Designing an antibody Fv against a Barstar family protein

The target is a Barstar family protein from Sphingomonadaceae.

Target sequence: MRTIELDASNWRSFPDFYEALLAGLGAPDWHGRNLDALIDSMVYGGINTIERPFRIQVIGVATAGKDAVDELRNAIVALVEEGAECVISGDCASIEIGPAGKAD

Starting heavy (HC) and light (LC) variable domains, each numbered sequentially: VH: EVQLVESGGGLVKPGGSLKLSCAASGFTVSKYFMSWVRQTPEKRLEWVAMIKKHRGKKYYPDSVKGRFTISRDNAKNTLYLQMSSLRSEDTAMYYCARDGAHRPSEYWGQGTLVTVSS VL: DIQMTQSPASQSASLGESVTITCLASQTISRNLAWYQQKPGKSPQLLIYAASYLADGVPSRFSGSGSGTKFSFKISSLQAEDFVSYYCQQYLSYPYTFGGGTKLEIK

None of these antibodies was made or assayed; structures and outcomes alike are computed.

1. HC H102 lies against target W30, H31, A37 and I47 and hydrogen-bonds to D40 and the G32 backbone. What does HC H102F do? Prediction: binding is reduced, so the starting design remains the template. Phenylalanine keeps the packing and adds target S41, but loses both hydrogen bonds, which probably matter more.

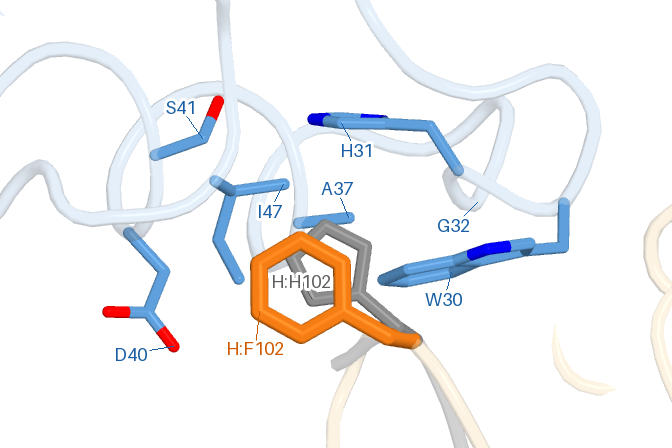
HC H102F (old side chain gray, new orange) among target residues (blue) including W30, G32 and D40. Throughout, dashed lines are the polar contacts of just the one model drawn; some don't hold up in repeat predictions, and the text doesn't count them.

2. LC R31 forms salt bridges with target E19 and D29, close to the like-charged R33, while LC Y53 rests on target D29 and W30 and hydrogen-bonds to D29. How does LC R31Y/Y53D fare? Prediction: it falls far behind the template. Neither new residue holds a contact, and neighboring LC contacts with target F14, R33 and W30 disappear. Removing a positive charge and adding a negative one near D29 may both contribute.

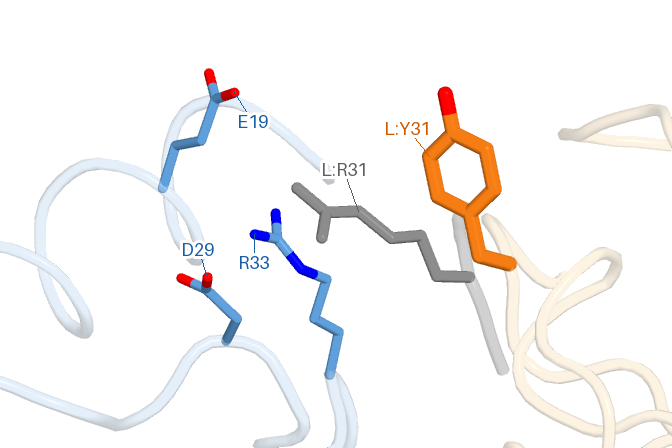
LC R31Y with target E19, D29 and R33.

3. HC F33 leans on target D36. What happens with HC F33I? Prediction: binding is essentially unchanged, and the template stays. Isoleucine touches D36 too, suggesting that this contact needs no aromatic ring.

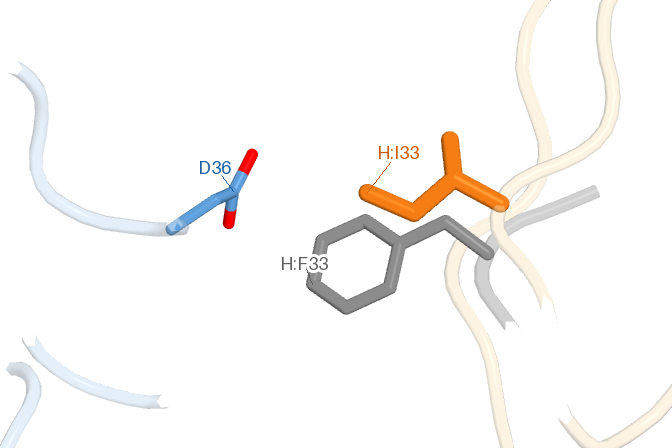
HC F33I beside target D36.

4. What about HC F33H with LC Y53F, changing the rings against target D36 and against target D29 and W30, respectively? Prediction: binding is improved, and this becomes the template. Histidine only grazes D36, phenylalanine keeps its packing without the D29 hydrogen bond, and LC S30 gains contact with target P15. A smaller, polar ring may suit the acidic D36, but this round cannot separate the mutations.

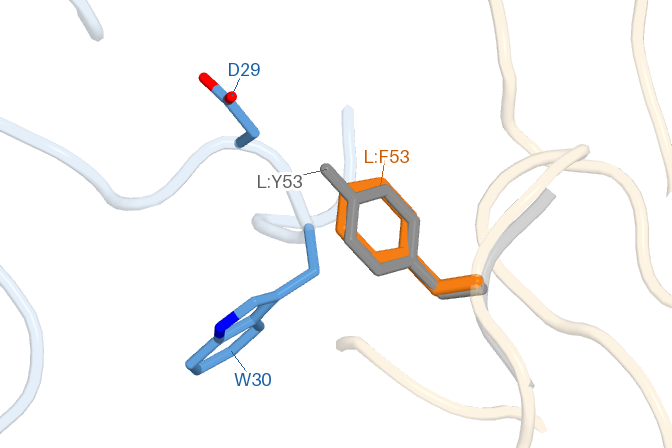
LC Y53F with target D29 and W30.

5. LC R31 sits near target R33, LC N32 touches R33 and hydrogen-bonds to its backbone and to target N34, and LC Y49 meets target W30. What follows from LC R31K/N32Y/Y49I? Prediction: affinity is much lower. No reliable bound arrangement emerges, so contacts cannot tell us which mutation is responsible.

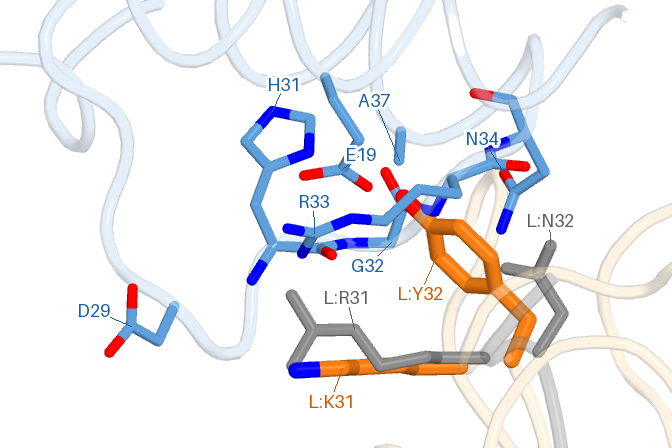
LC R31K/N32Y laid onto the earlier design's pose, near target residues including D29, R33 and N34.

6. HC A101 touches target D36 and A37, with a backbone hydrogen bond to N34, while LC F53 covers target D29 and W30. How does HC A101V with LC F53Y compare? Prediction: the pair comes out behind. Yet valine adds contact with target D40, and D29 regains its hydrogen bond to LC Y53 and salt bridge to LC R31. These gains do not explain the result.

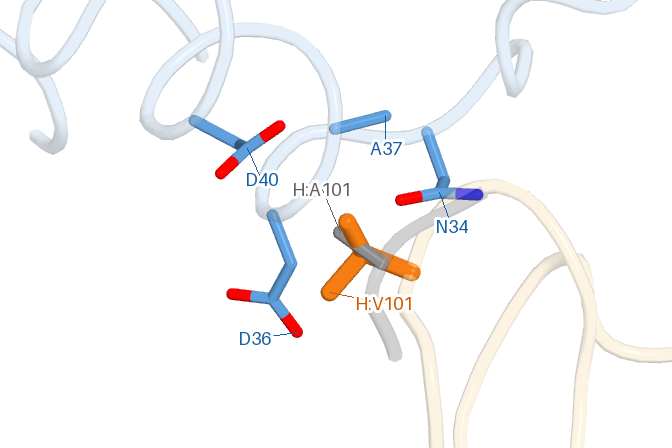
HC A101V with target N34, D36, A37 and D40.

7. HC H102 hydrogen-bonds to target G32 and D40, and LC R31 neighbors target R33. What if HC H102L joins LC R31W? Prediction: the variant binds far worse. It cannot be placed on the target with confidence. Leucine cannot make histidine's side-chain hydrogen bonds, echoing round 1, though the bulky tryptophan may also contribute.

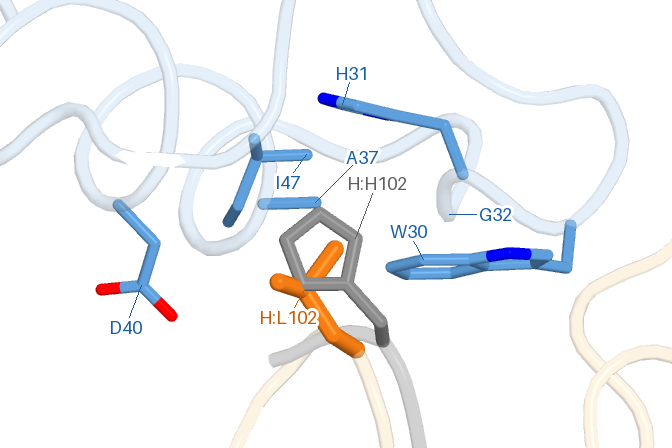
HC H102L with target residues including W30, G32 and D40.

8. HC A101 lies on target D36 and A37, LC S30 touches target F14 and P15, and LC A55 has no lasting contact. What does HC A101P with LC S30D/A55V do? Prediction: affinity is higher, and all three enter the template. Proline keeps the backbone bond to target N34 and reaches D40. Aspartate keeps serine's contacts and adds a salt bridge to target R33, which LC R31 now also leans on; valine stays out of contact. Charge pairing and a stiffer loop are plausible reasons, though neither is isolated.

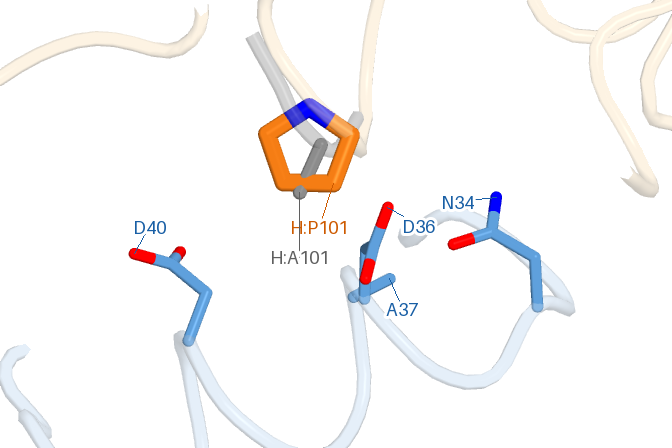
HC A101P with target N34, D36, A37 and D40.

9. HC P101 contacts target N34, D36, A37 and D40, LC N32 hydrogen-bonds to target R33 and N34, and LC Y94 to target D36. Where does HC P101Y with LC N32Q/Y94R land? Prediction: far behind the template. Tyrosine loses the D40 contact and glutamine the N34 bond. Arginine forms a salt bridge with D36, but those of HC K52 to D36 and LC D30 to R33 vanish. The larger residues may disturb this polar network, despite new hydrogen bonds from LC Y91 and Y96.

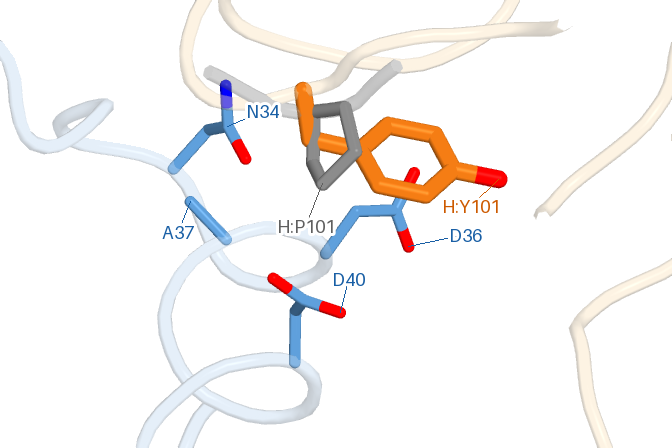
HC P101Y with target N34, D36, A37 and D40.

10. HC G100, in the third heavy-chain binding loop, makes no persistent target contact. Does HC G100N matter? Prediction: the mutation is helpful, and it joins the template. Asparagine makes no lasting contact either, and HC P101 slips off target D40. Contacts do not explain the gain; replacing a flexible glycine might steady the loop.

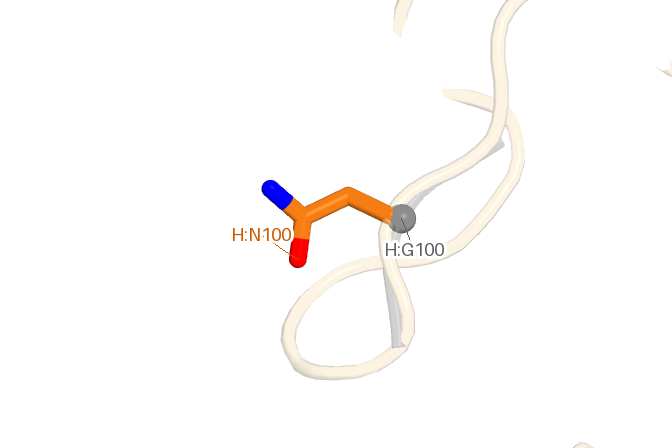
HC G100N, with no target residue close enough to draw.

11. HC K53 forms a salt bridge with target D40 and, like HC H54, touches target Y44. LC F53 lies on target D29 and W30. What comes of HC K53S/H54S with LC F53Y? Prediction: binding is about the same, so the template stands. The serines give up nearly all those contacts, while tyrosine keeps its packing. The two HC side chains therefore seem to contribute little net benefit.

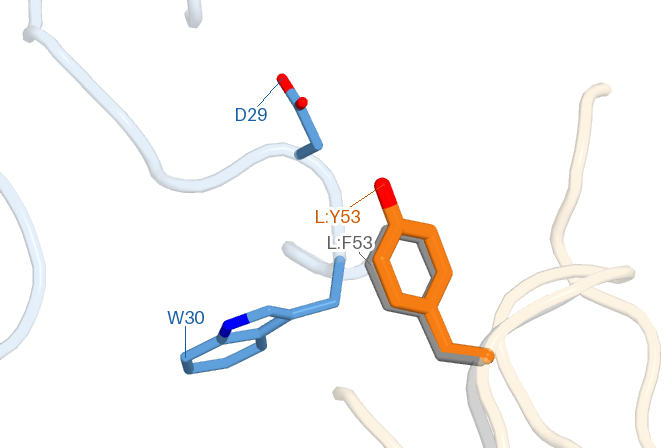
LC F53Y with target D29 and W30.

12. LC Y91 and Y96 only brush target N34 and D36, respectively. How does LC Y91R/Y96W perform? Prediction: binding is reduced. Both replacements remain marginal contacts, and HC P101 regains target D40, so the interface offers no clear cause. The tyrosines may help support the antibody's own loops.

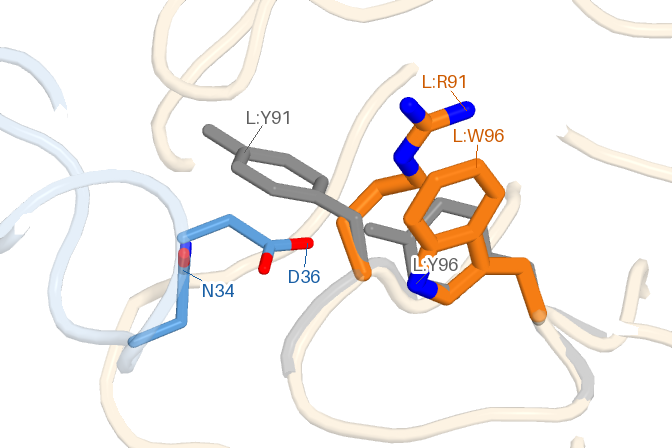
LC Y91R/Y96W with target N34 and D36.

13. LC F53 rests on target D29 and W30. What does LC F53Y do alone? Prediction: it is harmless but no improvement, and the template keeps phenylalanine. The packing persists, so the hydroxyl appears dispensable. This hints that HC F33H drove round 4 and HC A101V round 6, although the templates differed.

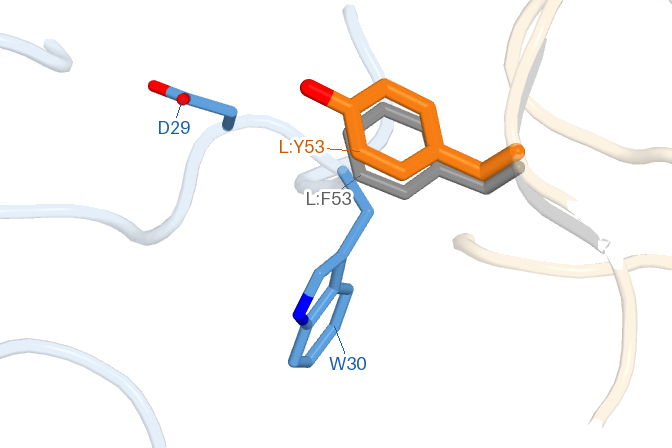
LC F53Y beside target D29 and W30.

14. HC H102 still hydrogen-bonds to target G32 and D40, and LC L92 meets target F14. What about HC H102F with LC L92F? Prediction: the pair is harmful. LC F92 extends to target N34 and E71, and HC H54 gains a hydrogen bond to target D40, but both bonds from HC position 102 are gone. As in round 1, extra contacts apparently fail to replace them.

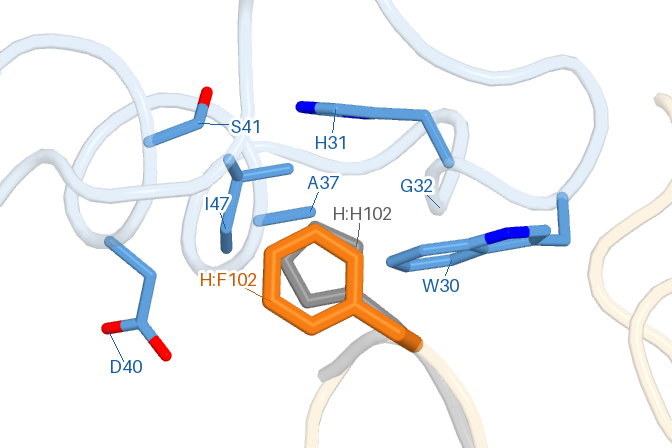
HC H102F with target residues including W30, G32, D40 and I47.

15. HC P101 sits on target D36 and A37, LC L92 touches target F14, and LC Y94 hydrogen-bonds to D36. How does HC P101W with LC L92S/Y94F fare? Prediction: affinity is much lower. Tryptophan reaches the same residues as proline, serine hardly reaches F14, and phenylalanine lacks the hydroxyl for D36. Either LC loss, or tryptophan's bulk, could be responsible.

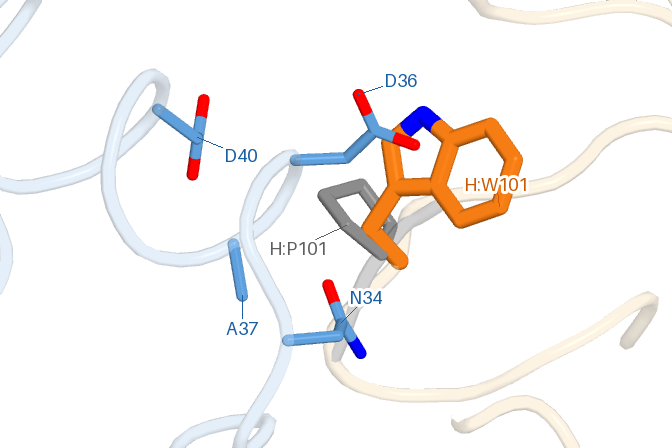
HC P101W with target N34, D36, A37 and D40.

16. LC N32 hydrogen-bonds to target R33 and N34, while LC F53 covers target D29 and W30. What does LC N32F/F53D bring? Prediction: binding is sharply reduced. No dependable complex emerges. Phenylalanine cannot supply asparagine's hydrogen bonds, and aspartate would replace a ring with a negative charge near D29, so both are suspects.

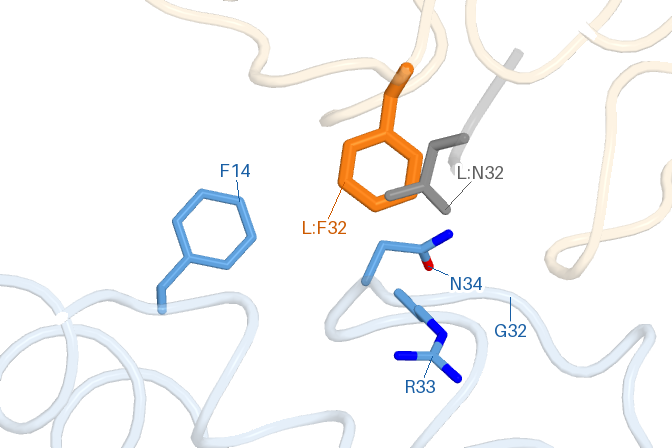
LC N32F with target F14, G32, R33 and N34.

The best design is the template from round 10, carrying HC F33H/G100N/A101P and LC S30D/Y53F/A55V. It is predicted to bind far better than the start, with a confidently modelled interface.

Final sequence: VH: EVQLVESGGGLVKPGGSLKLSCAASGFTVSKYHMSWVRQTPEKRLEWVAMIKKHRGKKYYPDSVKGRFTISRDNAKNTLYLQMSSLRSEDTAMYYCARDNPHRPSEYWGQGTLVTVSS VL: DIQMTQSPASQSASLGESVTITCLASQTIDRNLAWYQQKPGKSPQLLIYAASFLVDGVPSRFSGSGSGTKFSFKISSLQAEDFVSYYCQQYLSYPYTFGGGTKLEIK

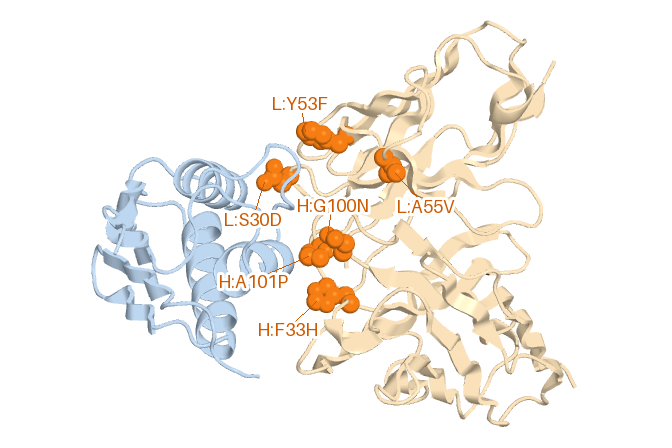
The final complex, target pale blue and binder pale orange, with side chains that differ from the start as orange spheres.

What does this target want? The predictions favor histidine at HC 102, packing beside target W30 while hydrogen-bonding to G32 and D40. Next to it they favor HC N100 and, as part of a combination, HC P101, whose backbone bonds to target N34. The favored design also meets target R33 and N34 with a short amide at LC 32, R33 with an acid at LC 30, and D36 with HC K52 and the LC Y94 hydroxyl. LC L92 covers target F14, and either phenylalanine or tyrosine at LC 53 covers target W30. HC K53 and H54 look replaceable.

The predictions argue against phenylalanine at HC 102. On evidence from combined mutations only, they also discourage leucine there, valine or aromatics at HC 101, larger residues at LC 32, aspartate at LC 53, and replacing LC R31 or Y94. Preserving the central hydrogen bonds appears to matter more than adding contacts.